User: The target is a ferredoxin family protein from Pseudomonadota, and the binder is a nanobody.

Target sequence: MTNPNNNHTLSARGNASHFKHPPGFLVPHVNPNRCEGKGPCVDVCPVDVFAMGTLPKDQRSTLTLKGKVKGFVHGWKQVHVVHPEACRACGLCVTACPEKAITLQRGAP

Starting nanobody: QVQLQESGGGLVQAGGSLRLSCAASGSISSTYKMTWYRQAPGKQREWVATMLSSGNLFYASSVEGRFTLSRDNAKNTVYLQMNSLKPEDTAVYYCNLRQRGRSYWGQGTQVTVSS

Here is the predicted structure of the unmutated complex.
């Protein structure tokens, strides 16, 4: 008889992850000069911190020239941090972003 | 177009078990995320557990060790096995499927745990 730890076909996955930090201790920051709104961060976030959207017009003037060109080409698509309080600091969004637009920073009071 | 249907809810005594199912139909990608949420009356919706497309599993601390996610790819169905149920687990349970930044919700299934 195989013990459950040795059974390769169990319906439960054995790769459960434990969060290192309480919610909101670290929160993601999206760099608007790098982000193209591609969305892998939304797909990998286990707690749905992000939402797809666009960069508001009043924030476009603050971009670098390169950031403005990039934004124009991609229709000003961005990913927004909509639930920073839910972030568990797992880092998956940082790794998944093809534009390296996301960092984790200490949450502000 | 994705439709989700939760099932498996019901009334159970504390200490008991239920198995919830979230069956997905329509245009299902091979790279999707399935998340369970729950909402008790008068409370905000609470994250419960997530299965990423990689197979990585994440659980809220309140359910870790008691709830287990699994998947049947042939049926496009994700299961939430709920053991050692407590009255605090009483809620409507919703599944959410995300693929390529789009989100789809089921209608929910009621779980009631009596003391």
């Amino acid at each position: 008889m195989t013990n459950p730890n040795n059974n390769h076909t169990l319906s439960a996955r054995g790769n459960a992850s434990h969060f290192k930090h309480p919610p909101g201790f670290l929160v993601p920051h999206v760099n608007p000069n790098r982000c193209e709104g591609k969305g892998p961060c939304v797909d990998v976030c286990p707690v749905d911190v992000f939402a797809m959207g666009t960069l508001p017009k009043d924030q476009r003037s603050t971009l670098t020239l390169k950031g403005k060109v990039k934004g124009f080409v991609h229709g000003w698509k961005q990913v927004h941090v909509v639930h920073p309080e839910a972030c568990r600091a797992c880092g998956l969004c940082v790794t998944a972003c093809p534009e390296k637009a996301i960092t984790l920073q200490r949450g502000a009071p | 177009q994705v439709q989700l249907q939760e099932s498996g809810g019901g009334l159970v005594q504390a200490g008991g078990s239920l198995r919830l199912s979230c069956a997905a139909s329509g245009s299902i990608s091979s790279t999707y995320k399935m998340t369970w949420y729950r909402q008790a009356p008068g409370k905000q919706r609470e994250w419960v557990a997530t299965m990423l497309s990689s197979g990585n599993l994440f659980y809220a601390s309140s359910v870790e060790g008691r709830f287990t996610l699994s998947r049947d790819n042939a049926k496009n169905t994700v299961y939430l096995q709920m053991n050692s149920l407590k009255p605090e687990d009483t809620a409507v349970y919703y599944c959410n499927l995300r693929q390529r930044g789009r989100s789809y919700w089921g209608q929910g299934t009621q779980v009631t745990v009596s003391s």

Where do they meet?

Model: The site spans the target's loop from Ala12 to Phe19 and its stretch from Lys38 to Asp48, with Met52, Arg88 and Leu92 alongside. Numbering runs sequentially along each chain, without an antibody scheme. Every structure and effect here is predicted, and none comes from measurement. Each candidate is compared with the parent sequence, the best design up to that point.

User: What does N56H/F58A do? In the binder's CDR2, Asn56 grazes target Asn15, while Phe58 rests on target Ser17, Phe19, Pro46 and Leu92.

Model: Predicted affinity falls sharply, and no reliable complex emerges. Alanine probably leaves that largely hydrophobic patch uncovered, though the histidine may contribute.

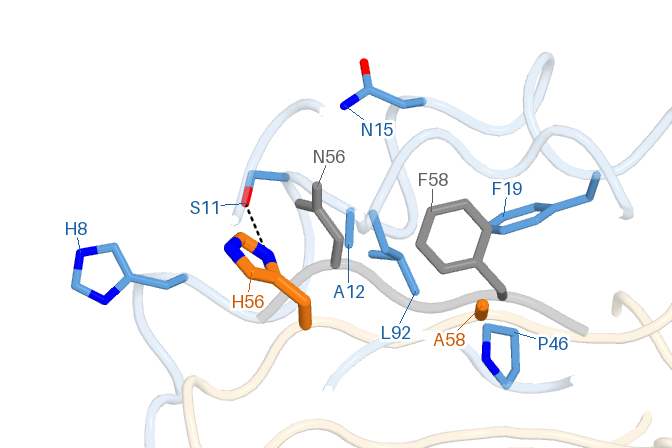
F58A and N56H near target Asn15, Phe19, Pro46 and Leu92, with old side chains gray, new ones orange and target residues blue. Here and below, any dashes link polar atoms that lie close in one sampled model; the text follows the consensus of the predictions, so the two can differ.

User: And T50G/R100V? Thr50 in CDR2 lies against target Pro46 and hydrogen-bonds to its backbone. Arg100 in CDR3 has no stable partner.

Model: Computed binding goes far down, with no dependable pose. Glycine has no side chain to replace threonine's hydroxyl or methyl, making it the likelier cause.

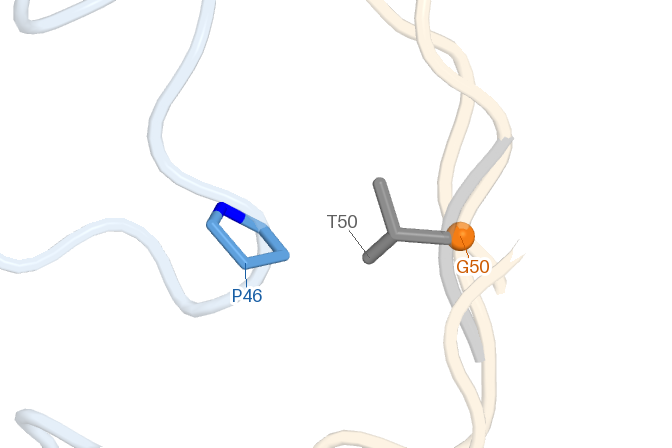
T50G overlaid on the parent's pose beside target Pro46.

User: What about L52M/N56S? Leu52 in CDR2 leans on target Val44, and Asn56 brushes target Asn15.

Model: Predicted affinity is much lower, and the binder's placement is uncertain. Methionine is still hydrophobic, so leucine's particular shape may matter, but the serine could also be responsible.

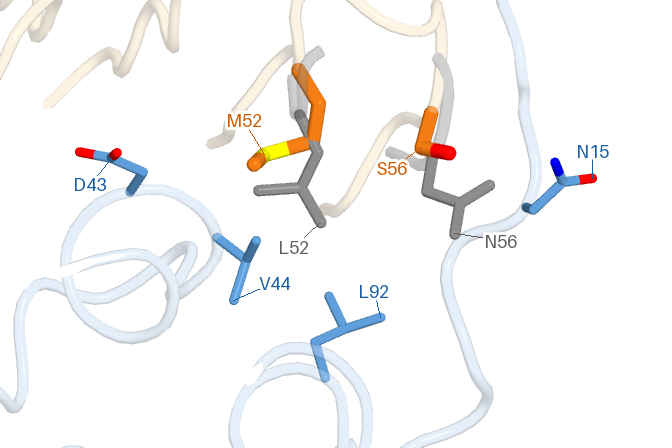
L52M and N56S near target Asn15, Asp43 and Val44.

User: How does N56L/L57I/R98Y fare? Asn56 skims target Asn15. Leu57 touches target Arg13 and Ala16 and bonds backbone to backbone with Ser17. Arg98 in CDR3 sits on target Val42.

Model: Predicted binding is essentially unchanged, so the parent sequence stays. Leu56 still skims target Asn15, Ile57 packs there instead of at its old partners, and Tyr98 covers Val42. Binder Lys33 loses its packing on target Asp43 and its salt bridge to Asp48, and binder Tyr37 its hydrogen bond to Asp48. The contacts don't show what offsets these losses.

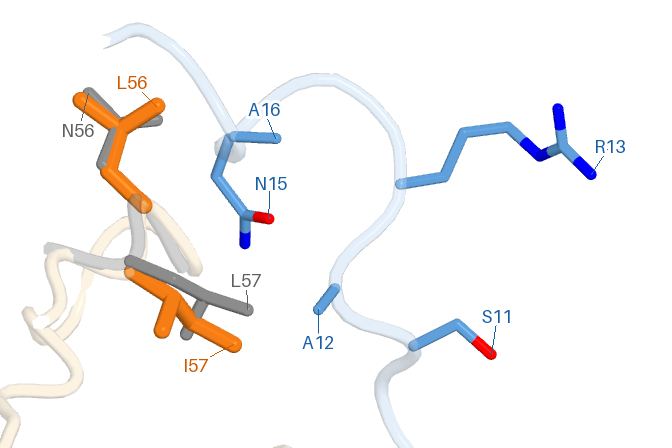
L57I and N56L near target Arg13, Asn15 and Ala16.

User: Take K33P/R98T. Lys33 in CDR1 hydrogen-bonds to the backbone of target Val42 and Cys45, lies along Asp43 and forms the salt bridge with Asp48. Arg98 contacts target Val42.

Model: There is a large drop in predicted affinity and no trustworthy pose. Proline supplies neither lysine's charge nor its hydrogen-bond donors, which plausibly matters beside acidic residues.

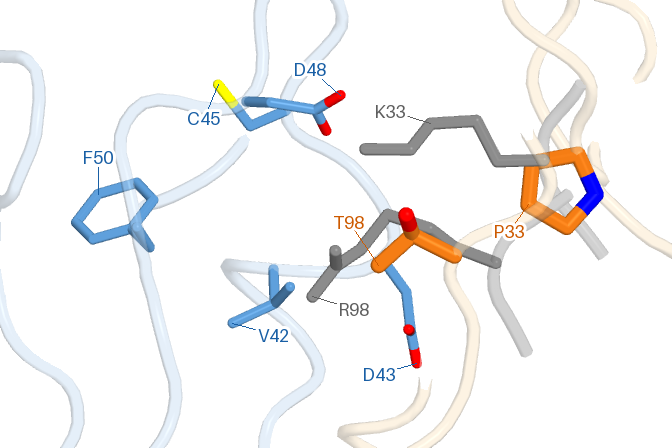
K33P and R98T overlaid on the parent's pose near target Val42, Asp43, Cys45 and Asp48.

User: What comes of F58Y/R98M? Phe58 covers target Ser17, Phe19, Pro46 and Leu92, and Arg98 meets target Val42.

Model: Predicted affinity rises, and this becomes the parent sequence. Tyr58 keeps those partners except Leu92, and Met98 stays on target Val42. An uncharged, greasy side chain may suit valine, but the contacts don't explain the gain or say which swap provides it.

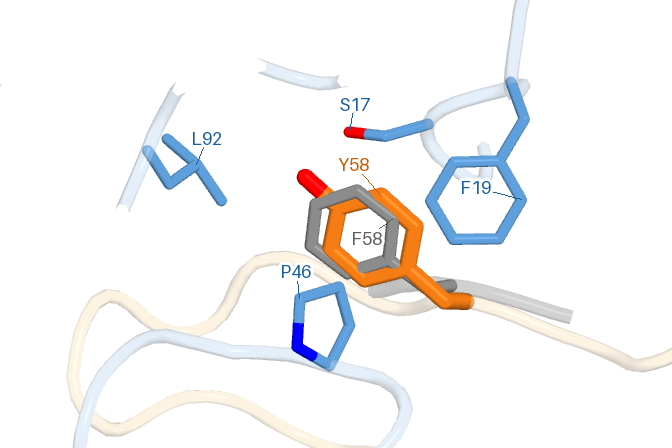
F58Y beside target Ser17, Phe19, Pro46 and Leu92.

User: And L52F/Y58F/M98Y? Leu52 touches target Val44, Tyr58 target Ser17, Phe19 and Pro46, and Met98 target Val42.

Model: Computed binding goes down steeply. Phe52 reaches target Val44 and Pro46, Phe58 trades Ser17 for Asn15 and Leu92, and Tyr98 adds Asp43. However, the pose shifts, and binder Gly101 loses a backbone hydrogen bond to target Asp43. The added bulk may push the binder out of position.

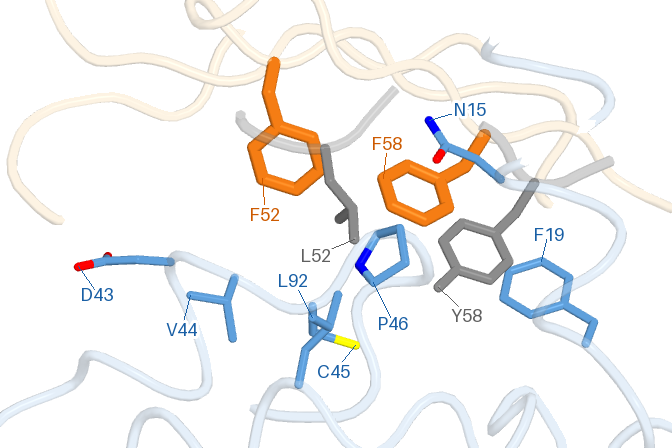
Y58F and L52F near target Phe19, Val44, Pro46 and Leu92.

User: What about L52Q/N56R/L57W? Leu52 rests on target Val44, and Asn56 now grazes target Ser17. Leu57 contacts target Ala12 and pairs with the Ser17 backbone.

Model: Predicted binding is greatly reduced, with no settled arrangement. Polar glutamine may suit valine poorly, or the larger arginine and tryptophan may crowd the target loop.

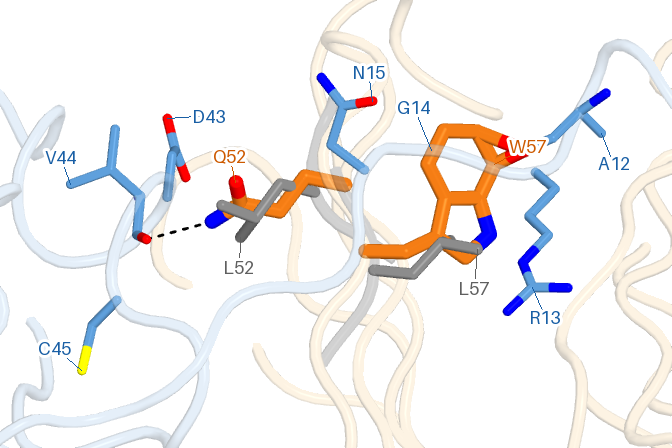
L57W and L52Q near target Ala12, Asn15 and Val44.

User: How about M51W/G101H? Met51 in CDR2 has no lasting contact, and the backbone of Gly101 in CDR3 hydrogen-bonds to target Asp43.

Model: Predicted affinity is far lower. Both swaps add bulk, but without a credible pose there are no contacts to explain the loss.

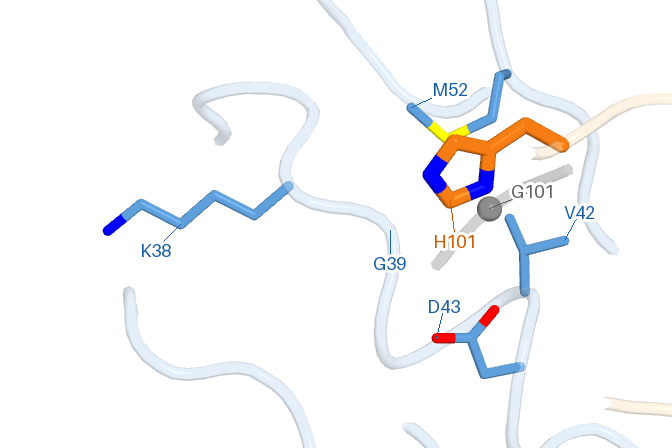
G101H near target Lys38, Gly39, Asp43 and Met52.

User: Consider T50W/R100K/G101L. Thr50 packs and hydrogen-bonds at target Pro46, Arg100 brushes target Asp43, and Gly101 bonds to that aspartate through its backbone.

Model: Computed binding drops heavily, and the docking is unreliable. Tryptophan probably cannot fit threonine's small space or reproduce its hydrogen bond, although the other swaps may add to the loss.

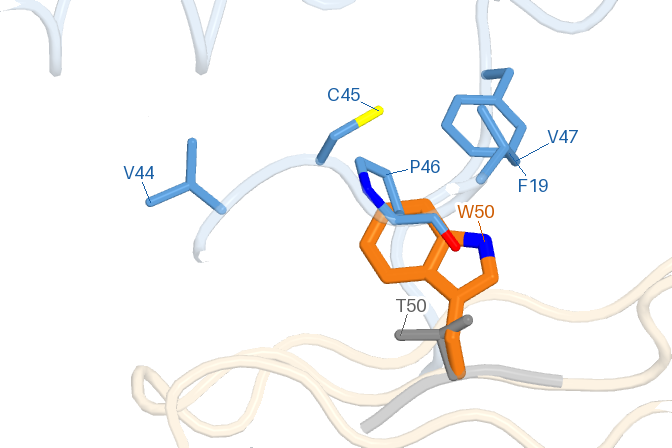
T50W overlaid on the parent's pose near target Phe19, Pro46 and Val47.

User: What does L52I/L57I do? Leu52 meets target Val44, while Leu57 meets target Ala12 and the Ser17 backbone.

Model: Predicted affinity falls a long way, leaving no convincing complex. Ile57 appears in the earlier neutral candidate, so suspicion leans toward Ile52, whose branch nearer the backbone may fit poorly.

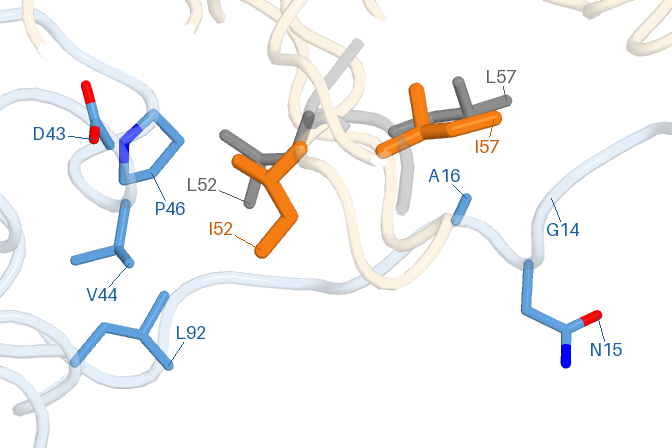
L57I and L52I near target Asn15, Ala16, Val44 and Pro46.

User: And L52S/Y59H? Leu52 lies on target Val44, and Tyr59 in CDR2 only skims target Ala16.

Model: Predicted binding is strongly reduced, and the pose is in doubt. Small, polar serine likely gives up hydrophobic packing, though the histidine's part is unknown.

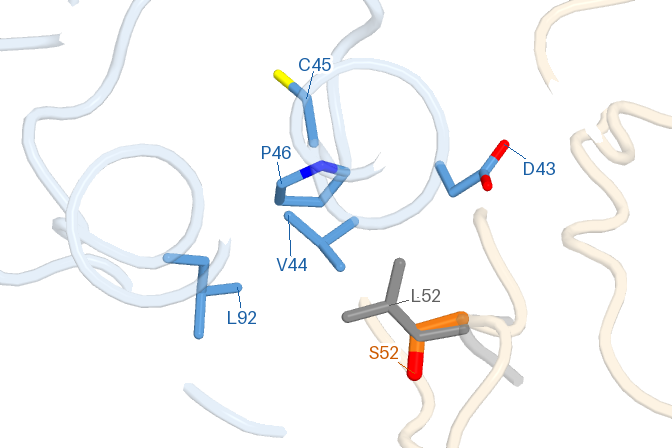
L52S overlaid on the parent's pose near target Val44 and Pro46.

User: How does L52F/L57G/Y58L fare? Leu52 contacts target Val44, Leu57 target Ala12 and Ser17, and Tyr58 target Ser17, Phe19 and Pro46.

Model: Computed binding goes down by a wide margin, without a dependable structure. Glycine may loosen the backbone that pairs with the target loop, and leucine lacks tyrosine's flat ring. Phe52 could also contribute.

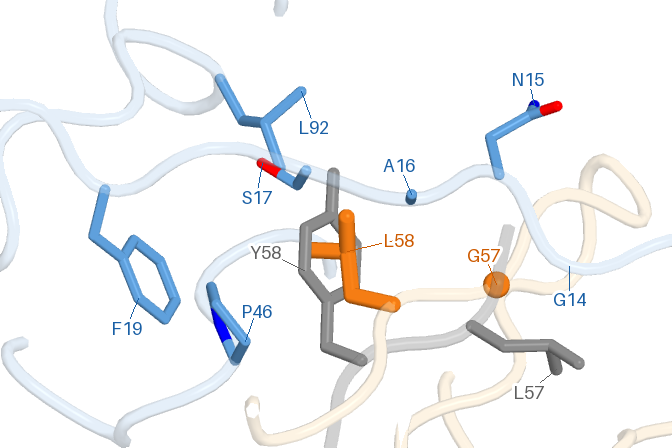
Y58L and L57G near target Ser17, Phe19, Pro46 and Leu92.

User: What about T35N/N56Y? Thr35 in CDR1 lightly touches target Asp48, as Asn56 does target Ser17.

Model: Predicted affinity is much lower, and no clear pose results. Such faint original contacts don't explain it, though either larger side chain might crowd its neighbours.

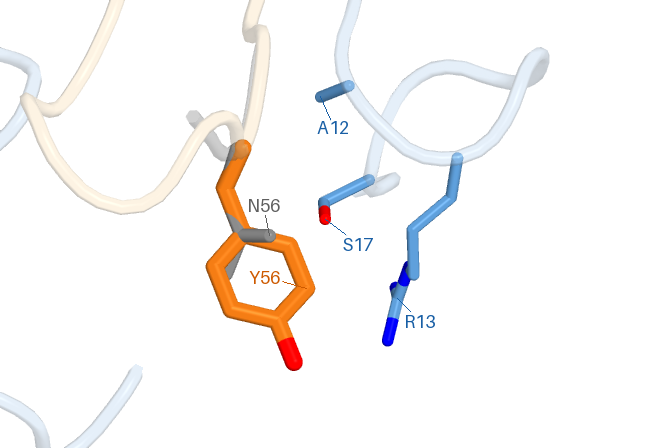
N56Y overlaid on the parent's pose near target Ala12, Arg13 and Ser17.

User: Take T31K/R100S/G101H. Thr31 in CDR1 has no regular partner, Arg100 grazes target Asp43, and Gly101 bonds to it through the backbone.

Model: Computed binding goes up, and the parent sequence takes all three swaps. Lys31 stays clear, and Ser100 still grazes target Asp43. His101 keeps the backbone bond, adds side-chain hydrogen bonding to target Asp43 and the Lys38 and Gly39 backbone, and packs against Gly39, Asp43 and Met52. Its polar ring looks well suited here, but the same swap fares badly with M51W, so its benefit may depend on its companions.

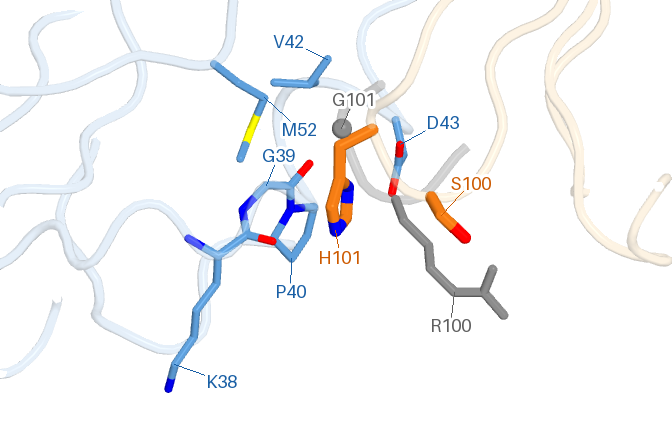
G101H and R100S near target Lys38, Gly39, Asp43 and Met52.

User: And K33M/Y58F/H101W? Lys33 engages target Val42, Asp43, Cys45 and Asp48. Tyr58 covers target Ser17, Phe19, Pro46 and now Leu92. His101 holds target Lys38, Gly39, Asp43 and Met52.

Model: Predicted affinity falls drastically, with no reliable placement. Methionine cannot form the salt bridge, and bulky tryptophan is unlikely to match histidine's hydrogen bonds, so both polar anchors probably suffer.

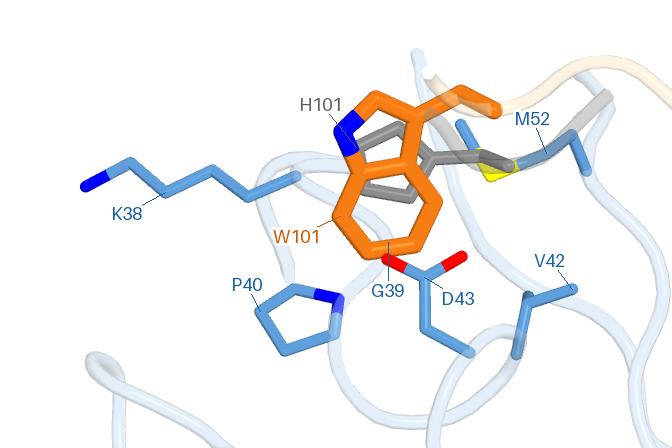
H101W overlaid on the parent's pose near target Lys38, Gly39, Asp43 and Met52.

User: What does M51W/N56V do? Met51 now brushes target Ala12, and Asn56 target Asn15.

Model: Predicted binding is improved, and both swaps join the parent sequence. Trp51 spreads over target Ala12, Arg13 and Gly14, while Val56 skims Asn15 and Ser17. Binder Leu52 gains target Pro46, and binder Gly55 pairs with the target Asn15 backbone. The broad ring may steady that loop. Since Trp51 and His101 together fare poorly earlier, the differences at binder positions 31, 56 and 100 evidently matter.

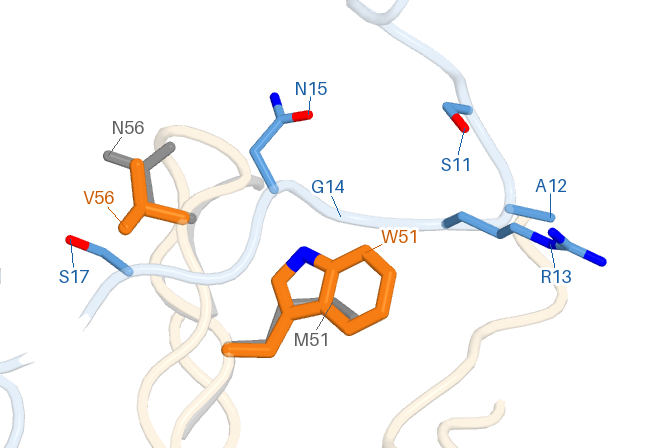
M51W and N56V near target Ala12, Arg13, Gly14 and Asn15.

User: How about T50Y/L52F/S100N? Thr50 and Leu52 both rest on target Pro46, with Thr50 also bonding to its backbone. Ser100 lightly touches target Asp43.

Model: Computed binding goes far down, and the complex is poorly defined. Two new aromatic rings probably overfill the space around the proline.

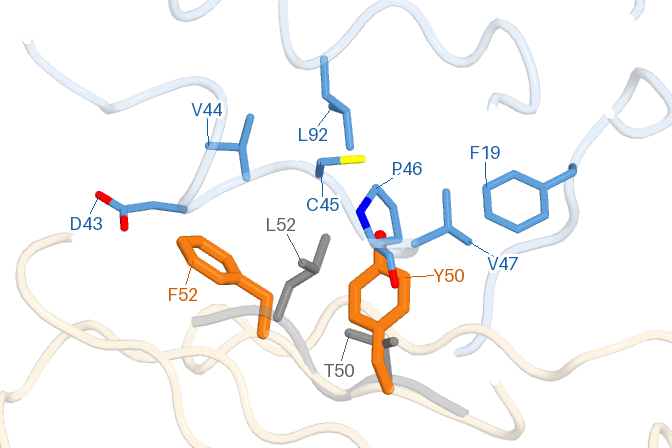
L52F and T50Y overlaid on the parent's pose near target Val44, Pro46 and Val47.

User: And W51M/V56N/Y58F? Trp51 covers target Ala12 to Gly14, Val56 skims target Asn15 and Ser17, and Tyr58 sits on target Ser17, Phe19 and Pro46.

Model: Predicted affinity is lower, so the parent sequence stands. Phe58 adds target Leu92, but Met51 has no stable contact and Asn56 only grazes Asn15. Binder Leu52 loses target Pro46, and binder Gly55 and Leu57 lose their backbone bond and packing, respectively, at target Asn15. This fits Trp51 and Val56 supporting the loop contacts, without isolating either.

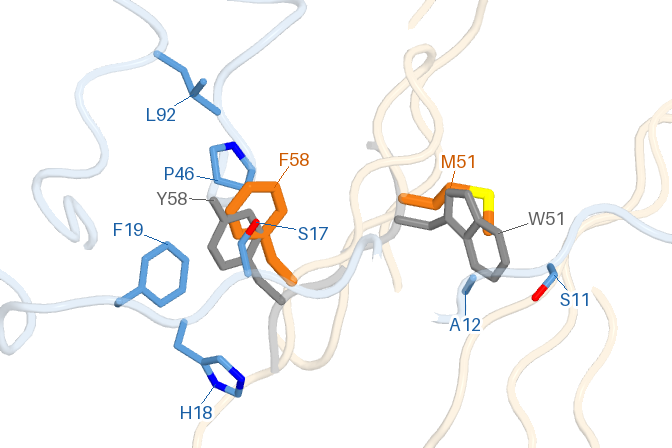
Y58F and W51M near target Ala12, Ser17, Phe19 and Pro46.

User: Which design is best overall?

Model: The one carrying T31K/M51W/N56V/F58Y/R98M/R100S/G101H. Its predicted affinity is far higher than the start's, and its interface is modelled with confidence.

Final sequence: QVQLQESGGGLVQAGGSLRLSCAASGSISSKYKMTWYRQAPGKQREWVATWLSSGVLYYASSVEGRFTLSRDNAKNTVYLQMNSLKPEDTAVYYCNLMQSHRSYWGQGTQVTVSS

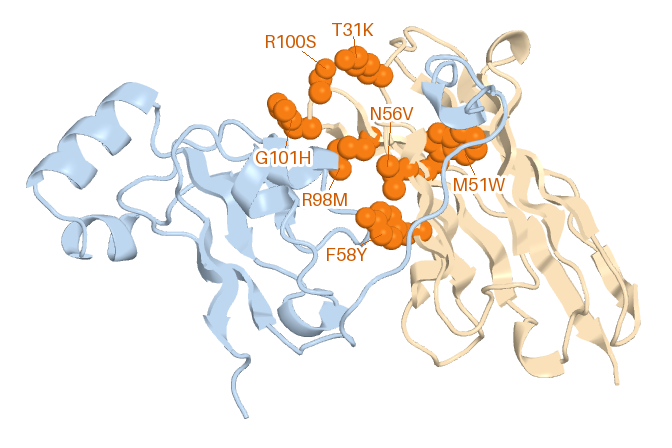
The whole final complex, target pale blue and binder pale orange, with side chains that differ from the start as orange spheres.

User: What does this target want from a binder?

Model: The predictions favor polar anchors at its acidic residues: binder Lys33 and Tyr37 at target Asp48, and binder His101 at target Asp43 and the Lys38 and Gly39 backbone. Around target Pro46 and Phe19, they favor small, hydrogen-bonding Thr50, hydrophobic Leu52 and aromatic Trp47 and Tyr58 on the binder, with Met98 on target Val42. The target's loop from Ala12 to Ser17 suits binder Trp51, alongside Val56, and backbone pairing with Gly55 and Leu57. Binder framework residues help too, Glu64 bonding to target His18 and Arg71 to the Ala12 backbone.

They disfavor replacing binder Lys33, Thr50 or Leu52, removing the ring at 58, or putting leucine or tryptophan at 101. Every swap comes with others, so these preferences are inferences, and they can change with the surrounding sequence.